# A nanobody against an Hpt domain-containing protein

The target is an Hpt domain-containing protein from *Dyella*, and the sequence used may be only one domain of it. The binding site lies mostly on helices, where hydrophobic and small residues are bordered by polar and charged ones.

Target sequence: MRPVPAHRSSLIHSAEAREIFISGCEADLKVIRRAQRSRDKDSLFRRLHALRGALIVFGETETAVLCEHAEEDLRRHSVSTCAATLRHFEEAIRAVIEIYKRCHGCDGARRRDQQTGRDRL

Starting nanobody (VHH): QVQLQESGGGLVQAGGSLRLSCAASGNIGFIFFMGWYRQAPGKERELVAGIFENGETLYADSVKGRFTISRDNAKNTVYLQMNSLKPEDTAVYYCAVLGEGPKNPGDFRWYWGQGTQVTVSS

Folding the sequences together gives this model.
């Protein structure tokens, strides 16, 4: 079995992939916050679990570990008891979302007005 | 034991087409993502295309519009239709599955095929 990538996937360089990641994560976070407020443990766990899979596909392994910790915390404790763990995860994933949004500007250099450093071949 | 059975690689002229398939079988639980990665000599392995359990697809920019991924849910099989092939598509293509083991729920694992060579001659 080959190891998972140790760093962020090359998908961050794809505008379409970045849009899928950003919009999917933001939608998932809205559902997570609603489920947290209503103390719907099952909905919260299922959404976190799906989000962890997406984080793994995009190579966001550190954030995926935090998501796993939140899932484990929920397995053992009430939603209210897990609030700090969930907040920590939410802060981490929002930081990643911001990186993807800013990399869109970097890859938006396909607007053809920025030097990429590539040779003209 | 989880097995990924790949087929469809080979040698093709530039502009030609190939269809890769990969069937996941054995003791695999929930499958979250199935797709194809490729690795050319001296390069890092990169995602080519993949499909999530909800049907959403991802493509590398270099293959968008030329390659199409699809999944047969009943057979746990993923297909990659590769059209308008270019010499730069030459690589070993690996089927990849992100899934859970049946005895370890929540334990996502990557499963990899043995790889199939795709060679595109100019």
């Amino acid at each position: 079995m080959r190891p998972v990538p140790a760093h962020r996937s090359s998908l961050i360089h794809s505008a379409e992939a970045r849009e899928i990641f950003i919009s999917g994560c933001e939608a998932d976070l809205k559902v997570i916050r609603r489920a947290q407020r209503s103390r719907d443990k099952d909905s919260l766990f299922r959404r976190l679990h799906a989000l962890r899979g997406a984080l793994i596909v995009f190579g966001e392994t550190e954030t995926a570990v935090l998501c796993e910790h939140a899932e484990e915390d929920l397995r053992r404790h009430s939603v209210s008891t897990c609030a700090a763990t969930l907040r920590h995860f939410e802060e981490a994933i929002r930081a990643v979302i911001e990186i993807y949004k800013r990399c869109h500007g970097c890859d938006g250099a396909r607007r053809r007005d920025q030097q990429t450093g590539r040779d003209r071949l | 034991q989880v097995q990924l059975q790949e087929s469809g690689g080979g040698l093709v002229q530039a502009g030609g087409s190939l269809r890769l398939s990969c069937a996941a079988s054995g003791n695999i639980g929930f499958i979250f993502f199935m797709g194809w990665y490729r690795q050319a000599p001296g390069k890092e392995r990169e995602l080519v295309a993949g499909i999530f359990e909800n049907g959403e697809t991802l493509y590398a920019d270099s293959v968008k519009g030329r390659f199409t991924i699809s999944r047969d849910n009943a057979k746990n099989t993923v297909y990659l239709q590769m059209n308008s092939l270019k010499p730069e598509d030459t690589a070993v293509y690996y089927c990849a599955v992100l899934g859970e083991g049946p005895k370890n729920p929540g334990d996502f694992r990557w499963y990899w095929g043995q790889g199939t060579q795709v060679t595109v001659s100019s």

Residues are numbered sequentially along each chain, not by an antibody scheme. All structures are computed, and every change in binding reflects how a structure prediction model scores the interface, not a measurement. Each mutant is built from and compared with the template, the best design so far.

At the start, the nanobody's Phe32 (CDR1), Leu98 and Phe108 (CDR3) cover the helix around target Gly53. Its CDR2 reaches target Ala17, Ile20, Val57 and Phe58, while its framework residues Asp61 and Lys64 pair with target Ser14 and Glu16.

## The binding loops on the helical face

The first mutant combines F52M and L58V in CDR2 with G106Y in CDR3, and is far inferior by the score. Met52 keeps the phenylalanine's contact with target Val57 and adds Ala54. Tyr106 retains a backbone hydrogen bond to target Arg52 and reaches Phe45 and Arg75. However, Leu58 lay against target Ala17, Ile20 and Phe58, whereas the shorter valine only grazes Ile20. The pose shifts, and the nanobody's Phe32 trades target Ala54 and Val57 for His49. Lost hydrophobic packing may be responsible, though no substitution is isolated.

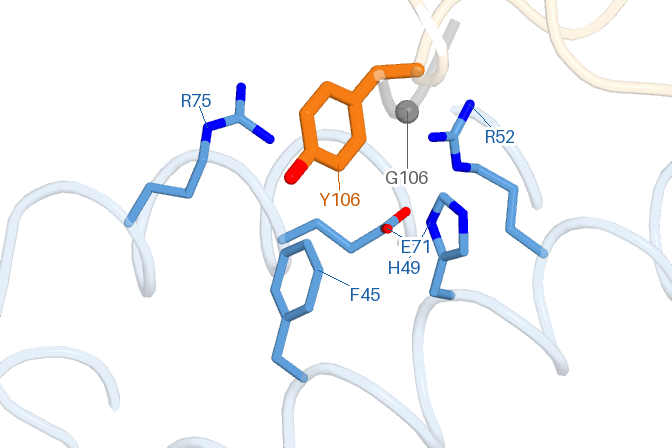
G106Y with target Phe45, His49, Arg52, Glu71 and Arg75, showing the old side chain in gray, the new one in orange and target residues in blue. Dashes in these pictures mark polar contacts in a single prediction; the text counts only contacts that most of the models share.

E100T, F108W and W110Q, all in CDR3, give a mutant that the score also places far below the template. In the template, Glu100 hydrogen-bonds to target His49, Phe108 covers His49, Arg52, Gly53 and Ile56, and Trp110 rests on Val4, Ile56 and Val57. The mutant has no reliable pose, so we cannot tell which disturbance matters.

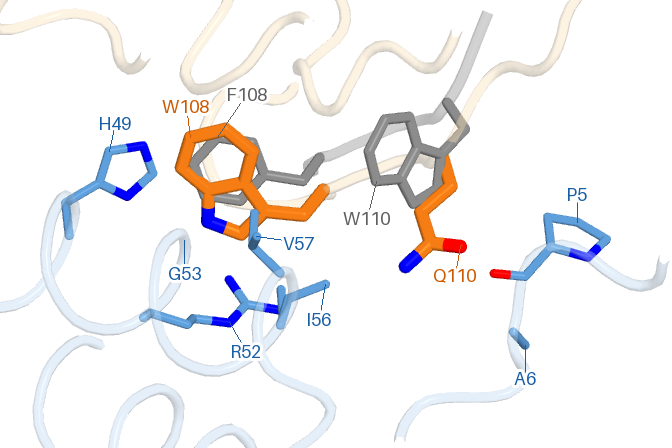
F108W and W110Q with target Pro5, Ala6, His49, Arg52, Gly53, Ile56 and Val57.

G101L alone, also in CDR3, is far inferior by the score. Gly101 makes no steady contact with the target, and the mutant cannot be placed with confidence, so contacts offer no explanation. Glycine permits backbone angles that leucine disfavors, which might matter in this version of the loop.

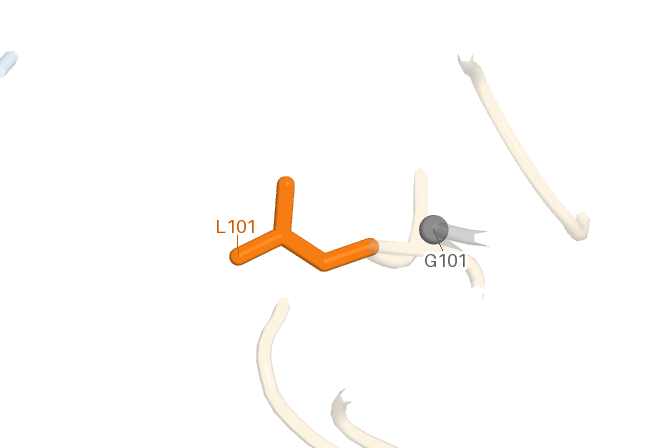
G101L, with no target residue close enough to be drawn.

Combining F33M in CDR1 with F52W and T57V in CDR2 likewise leaves the mutant far inferior. The nanobody's Phe33 and Phe52 both lean on target Val57, while its Thr57 only brushes Ile20. Two partners of the same target valine change shape at once, and no dependable pose emerges.

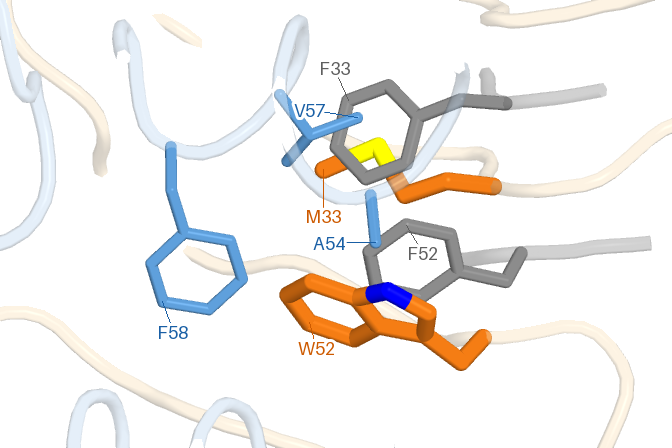
F52W and F33M with target Ala54, Val57 and Phe58.

F52W by itself is, by the score, far inferior too. The model again cannot settle on a pose. Tryptophan is aromatic like phenylalanine, but its larger double ring may not fit the space beside target Val57.

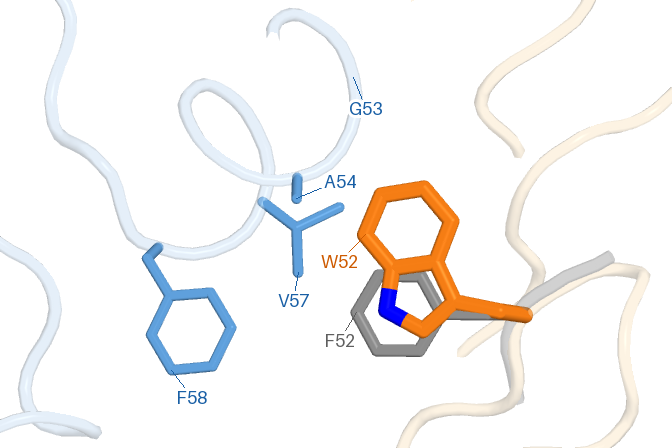
F52W laid onto the template's pose, with target Gly53, Ala54, Val57 and Phe58.

## CDR3 and the helix around target Gly53

The mutant carrying Y59H in CDR2 and L98N in CDR3 is far inferior by the score. Tyr59 has only a glancing contact with target Ser14, whereas Leu98 sits on Gly53 and Ile56. Putting a polar amide on that nonpolar patch is the likelier cause, but the mutant's pose is uncertain and the substitutions are not separated.

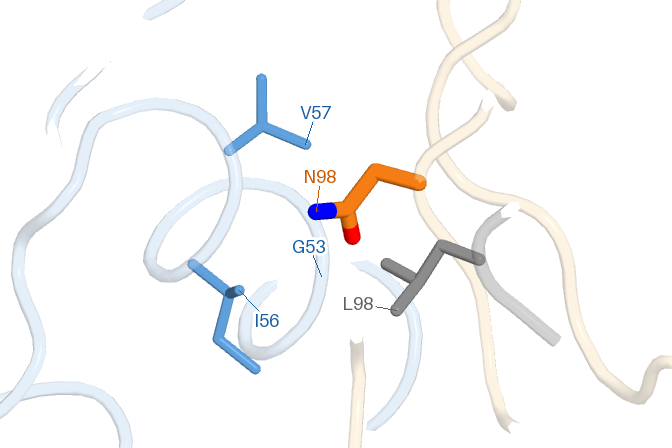
L98N with target Gly53, Ile56 and Val57.

With F108G alone, the score marks the mutant as far inferior. Glycine removes the ring that spans target His49, Arg52, Gly53 and Ile56, and no convincing pose remains. A glycine in a helix, such as target Gly53, leaves a shallow hollow, and the nanobody probably needs a broad side chain to cover it.

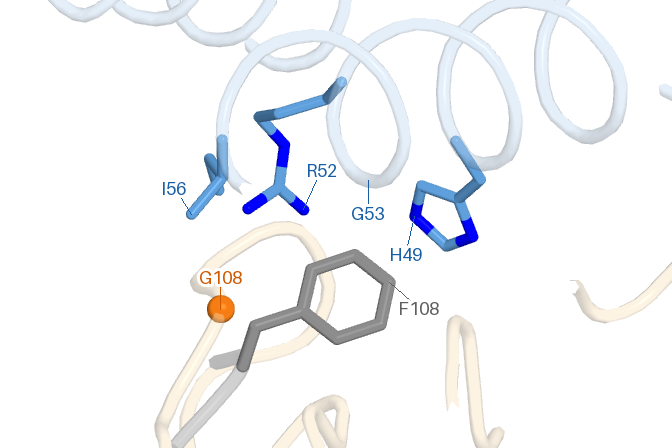
F108G with target His49, Arg52, Gly53 and Ile56.

E100T, G106Y and W110Q together are plainly inferior by the score. The nanobody adopts a different pose. Thr100 lacks the glutamate's hydrogen bond to target His49 and just skims Ile20. Tyr106 lies against target Ile20 and Ser23, away from Arg52. Gln110 gives up the tryptophan's hydrophobic contacts for faint ones with target His49 and Gly53. CDR3 seems to have lost anchors that hold it on its original helix.

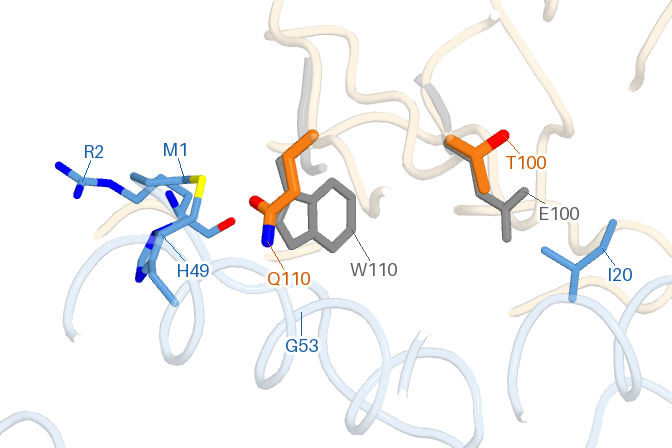
W110Q and E100T, with the old binder laid onto the new pose and target Met1, Arg2, Ile20, His49 and Gly53 drawn.

G106Y on its own is superior by the score and becomes the template. The backbone hydrogen bond to target Arg52 survives, and the new ring packs against Phe45 and Arg75. Tyrosine suits such neighbors because it can lie against both another ring and the flat end of an arginine. This gain apparently outweighs the loss of several contacts with target Arg2 and Val4. It also suggests that the two earlier mutants containing G106Y suffer from their other substitutions.

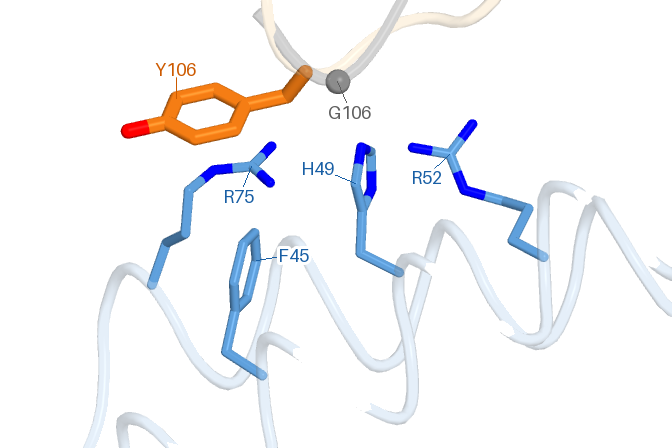
G106Y with target Phe45, His49, Arg52 and Arg75.

On this template, L98I, Y106V and F108A yield a mutant that is far inferior by the score, with no trustworthy pose. Valine and alanine remove the rings that cover target Phe45, Arg75 and the His49 to Ile56 stretch. Isoleucine also changes the branching of the side chain over target Gly53. The alanine result is consistent with F108G, although three substitutions act here.

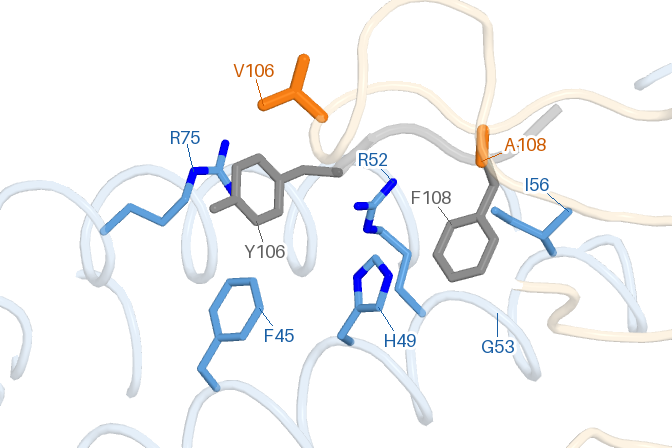
Y106V and F108A laid onto the template's pose, with target Phe45, His49, Arg52, Gly53, Ile56 and Arg75.

The score rates the pair F33V and Y106M far inferior as well. Valine shortens a side chain that reaches target Val57, and flexible methionine replaces the flat ring against Phe45 and Arg75. Staying hydrophobic is not enough here, but without a reliable pose neither substitution can be singled out.

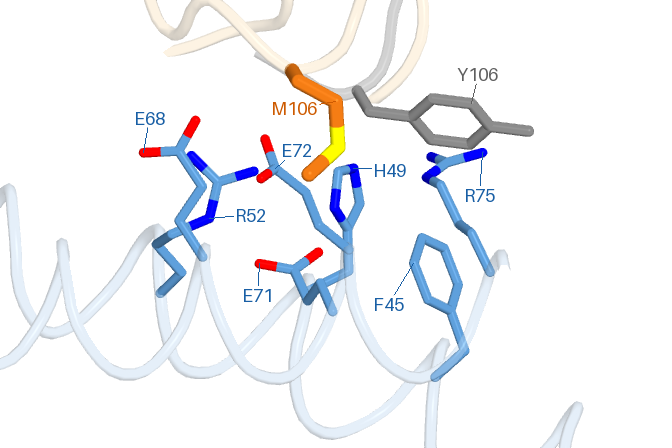
Y106M with target Phe45, His49, Arg52, Glu68, Glu71, Glu72 and Arg75.

## CDR2 and the patch around target Phe58

F32Y, L58V and D107N, one in each CDR, are together far inferior by the score. Tyr32 gains a hydrogen bond to target His49 and keeps Ala50, but leaves Gly53 and Ala54. Leu58, which in this template meets target Leu11 and Phe58, gives way to a valine that packs only on Ala17. Asn107 removes a like-charge approach to target Glu68. Elsewhere, the nanobody's Phe52 picks up target Phe58, and its Asp61 loses the bond to Ser14. The polar improvements seem too small to repay the lost contacts.

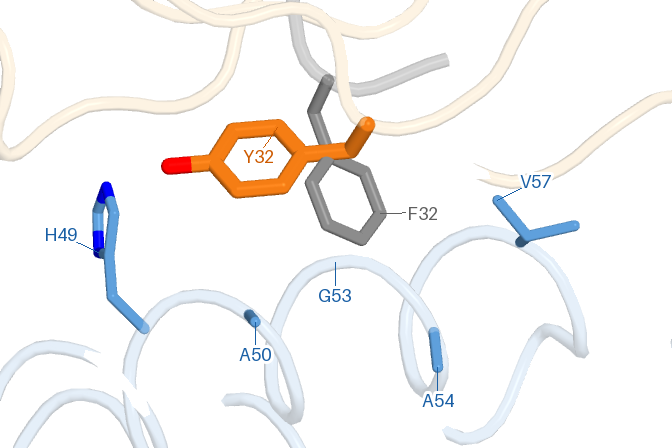
F32Y with target His49, Ala50, Gly53, Ala54 and Val57.

The CDR2 mutant with F52Y, E56D and L58V is also far inferior, and its pose is unresolved. It adds a hydroxyl to the ring beside target Ala54 and Val57, and shortens the side chains that reach Ile20, Leu11 and Phe58. Each substitution is conservative, but together they may spoil a close fit.

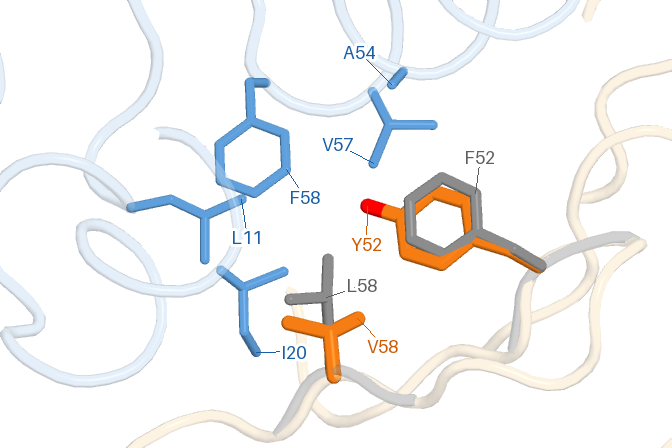
F52Y and L58V laid onto the template's pose, with target Leu11, Ile20, Ala54, Val57 and Phe58.

L58Q alone proves far inferior by the score, and the model finds no secure placement. Glutamine has enough length, but would bring a polar amide to target Leu11 and Phe58. Taken with the three L58V mutants, this suggests that the position needs both leucine's reach and its nonpolar character.

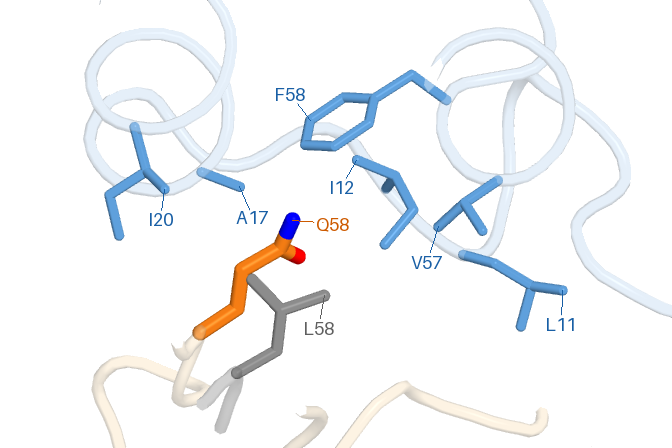
L58Q with target Leu11, Ile12, Ala17, Ile20, Val57 and Phe58.

## The aromatic center and its rim

E53D in CDR2, with F108W and R109Y in CDR3, is superior by the score, and all three enter the template. Trp108 keeps the phenylalanine's contacts with target His49, Arg52, Gly53 and Ile56. It also hydrogen-bonds to the His49 backbone, which its ring NH makes possible. Tyr109 reaches target Met1, where arginine had no steady partner, and Asp53 gives up a marginal contact with Ala50. Trp108 is an attractive explanation but is not isolated. Its earlier appearance, in a far inferior mutant, came with the loss of Glu100 and Trp110.

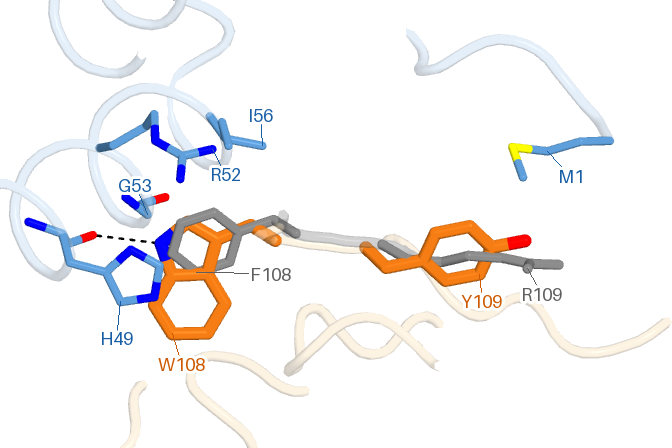
F108W and R109Y with target Met1, His49, Arg52, Gly53 and Ile56.

Adding E56I and G101L gives a mutant that the score finds superior, and it becomes the template. Glu56 only grazes target Ile20 in the preceding template, whereas isoleucine packs against it, a natural match of nonpolar side chains. The nanobody's Glu100 also regains its hydrogen bond to target His49. Leu101 makes no steady target contact. Since G101L alone is far inferior in the starting design, its effect may depend on context, or it may simply be offset here.

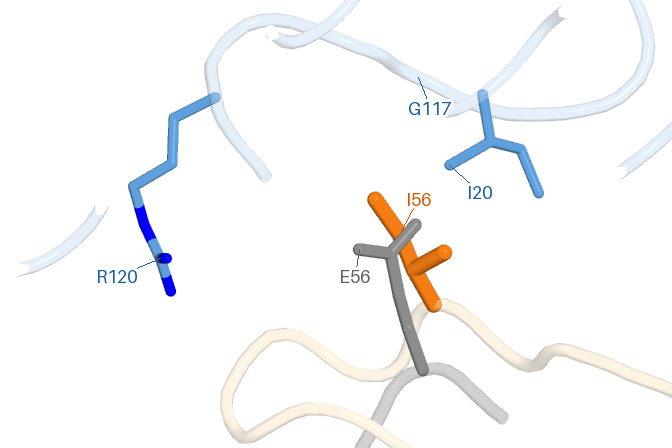
E56I with target Ile20, Gly117 and Arg120.

F52M, now alone, is level with the template by the score and is not carried forward. Methionine meets target Ala54 in place of Val57. The nanobody's Phe32 takes up target Val57 and its Ile56 reaches Arg118, while its Trp110 leaves Val57 and Asp61 loses its bond to Ser14. These exchanges appear to balance. A flexible hydrophobic chain seems acceptable here, unlike the bulkier tryptophan tested in the starting design.

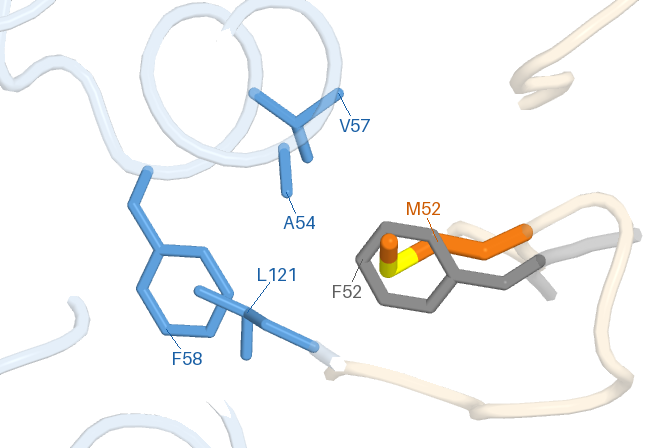
F52M with target Ala54, Val57, Phe58 and Leu121.

The mutant with F32V, I56L and D107T is plainly inferior by the score. Val32 keeps only target Gly53, losing Ala50 and Ala54, although the nanobody's Phe52 picks up Ala54. Leu56 makes less contact with target Ile20 than isoleucine does. Thr107 removes the like charge near target Glu68 but finds no partner. Reduced packing probably outweighs that relief.

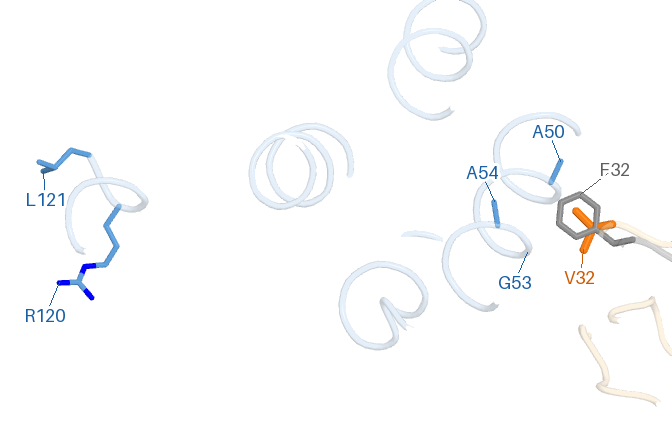
F32V with target Ala50, Gly53, Ala54, Arg120 and Leu121.

## The whole interface

The best design carries E53D, E56I, G101L, G106Y, F108W and R109Y. It is far superior to the start by the score, and its interface is predicted with confidence.

Final nanobody: QVQLQESGGGLVQAGGSLRLSCAASGNIGFIFFMGWYRQAPGKERELVAGIFDNGITLYADSVKGRFTISRDNAKNTVYLQMNSLKPEDTAVYYCAVLGELPKNPYDWYWYWGQGTQVTVSS

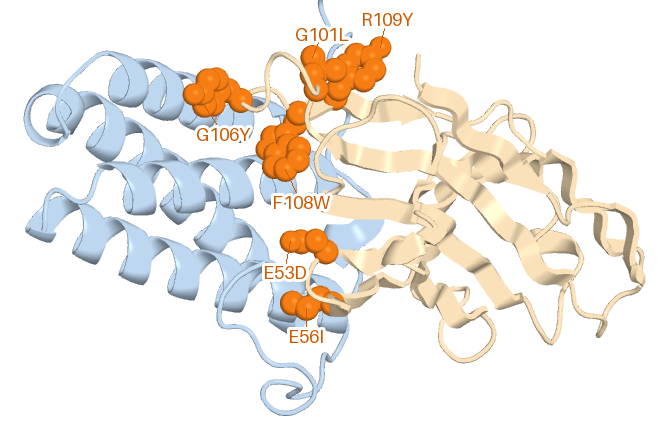
The final complex, with the target in pale blue, the binder in pale orange and side chains that differ from the start as orange spheres.

The predictions favor broad, nonpolar cover of the helix around target Gly53. The nanobody supplies this with Phe32, Leu98 and a large aromatic at 108, while its Phe33, Phe52 and Trp110 surround target Val57. Methionine is tolerated at 52. On one flank, the predictions favor tyrosine at 106 against target Phe45 and Arg75. On the other, they favor leucine at 58 against target Phe58, and probably isoleucine at 56 against Ile20.

Polar contacts border this core in the model. The nanobody's Glu100 bonds to target His49, its CDR3 backbone to His49 and Arg52, Asp61 to Ser14, and Lys64 forms a salt bridge with Glu16.

The predictions argue against tryptophan at nanobody position 52, glutamine at 58 and stripping the ring from 108. Less directly, they discourage valine at 58, smaller residues at 32, 33 and 106, and polar ones at 98 and 110. The like-charge approach of the nanobody's Asp107 to target Glu68 remains, but neither mutant that removes it while also disturbing packing improves predicted binding.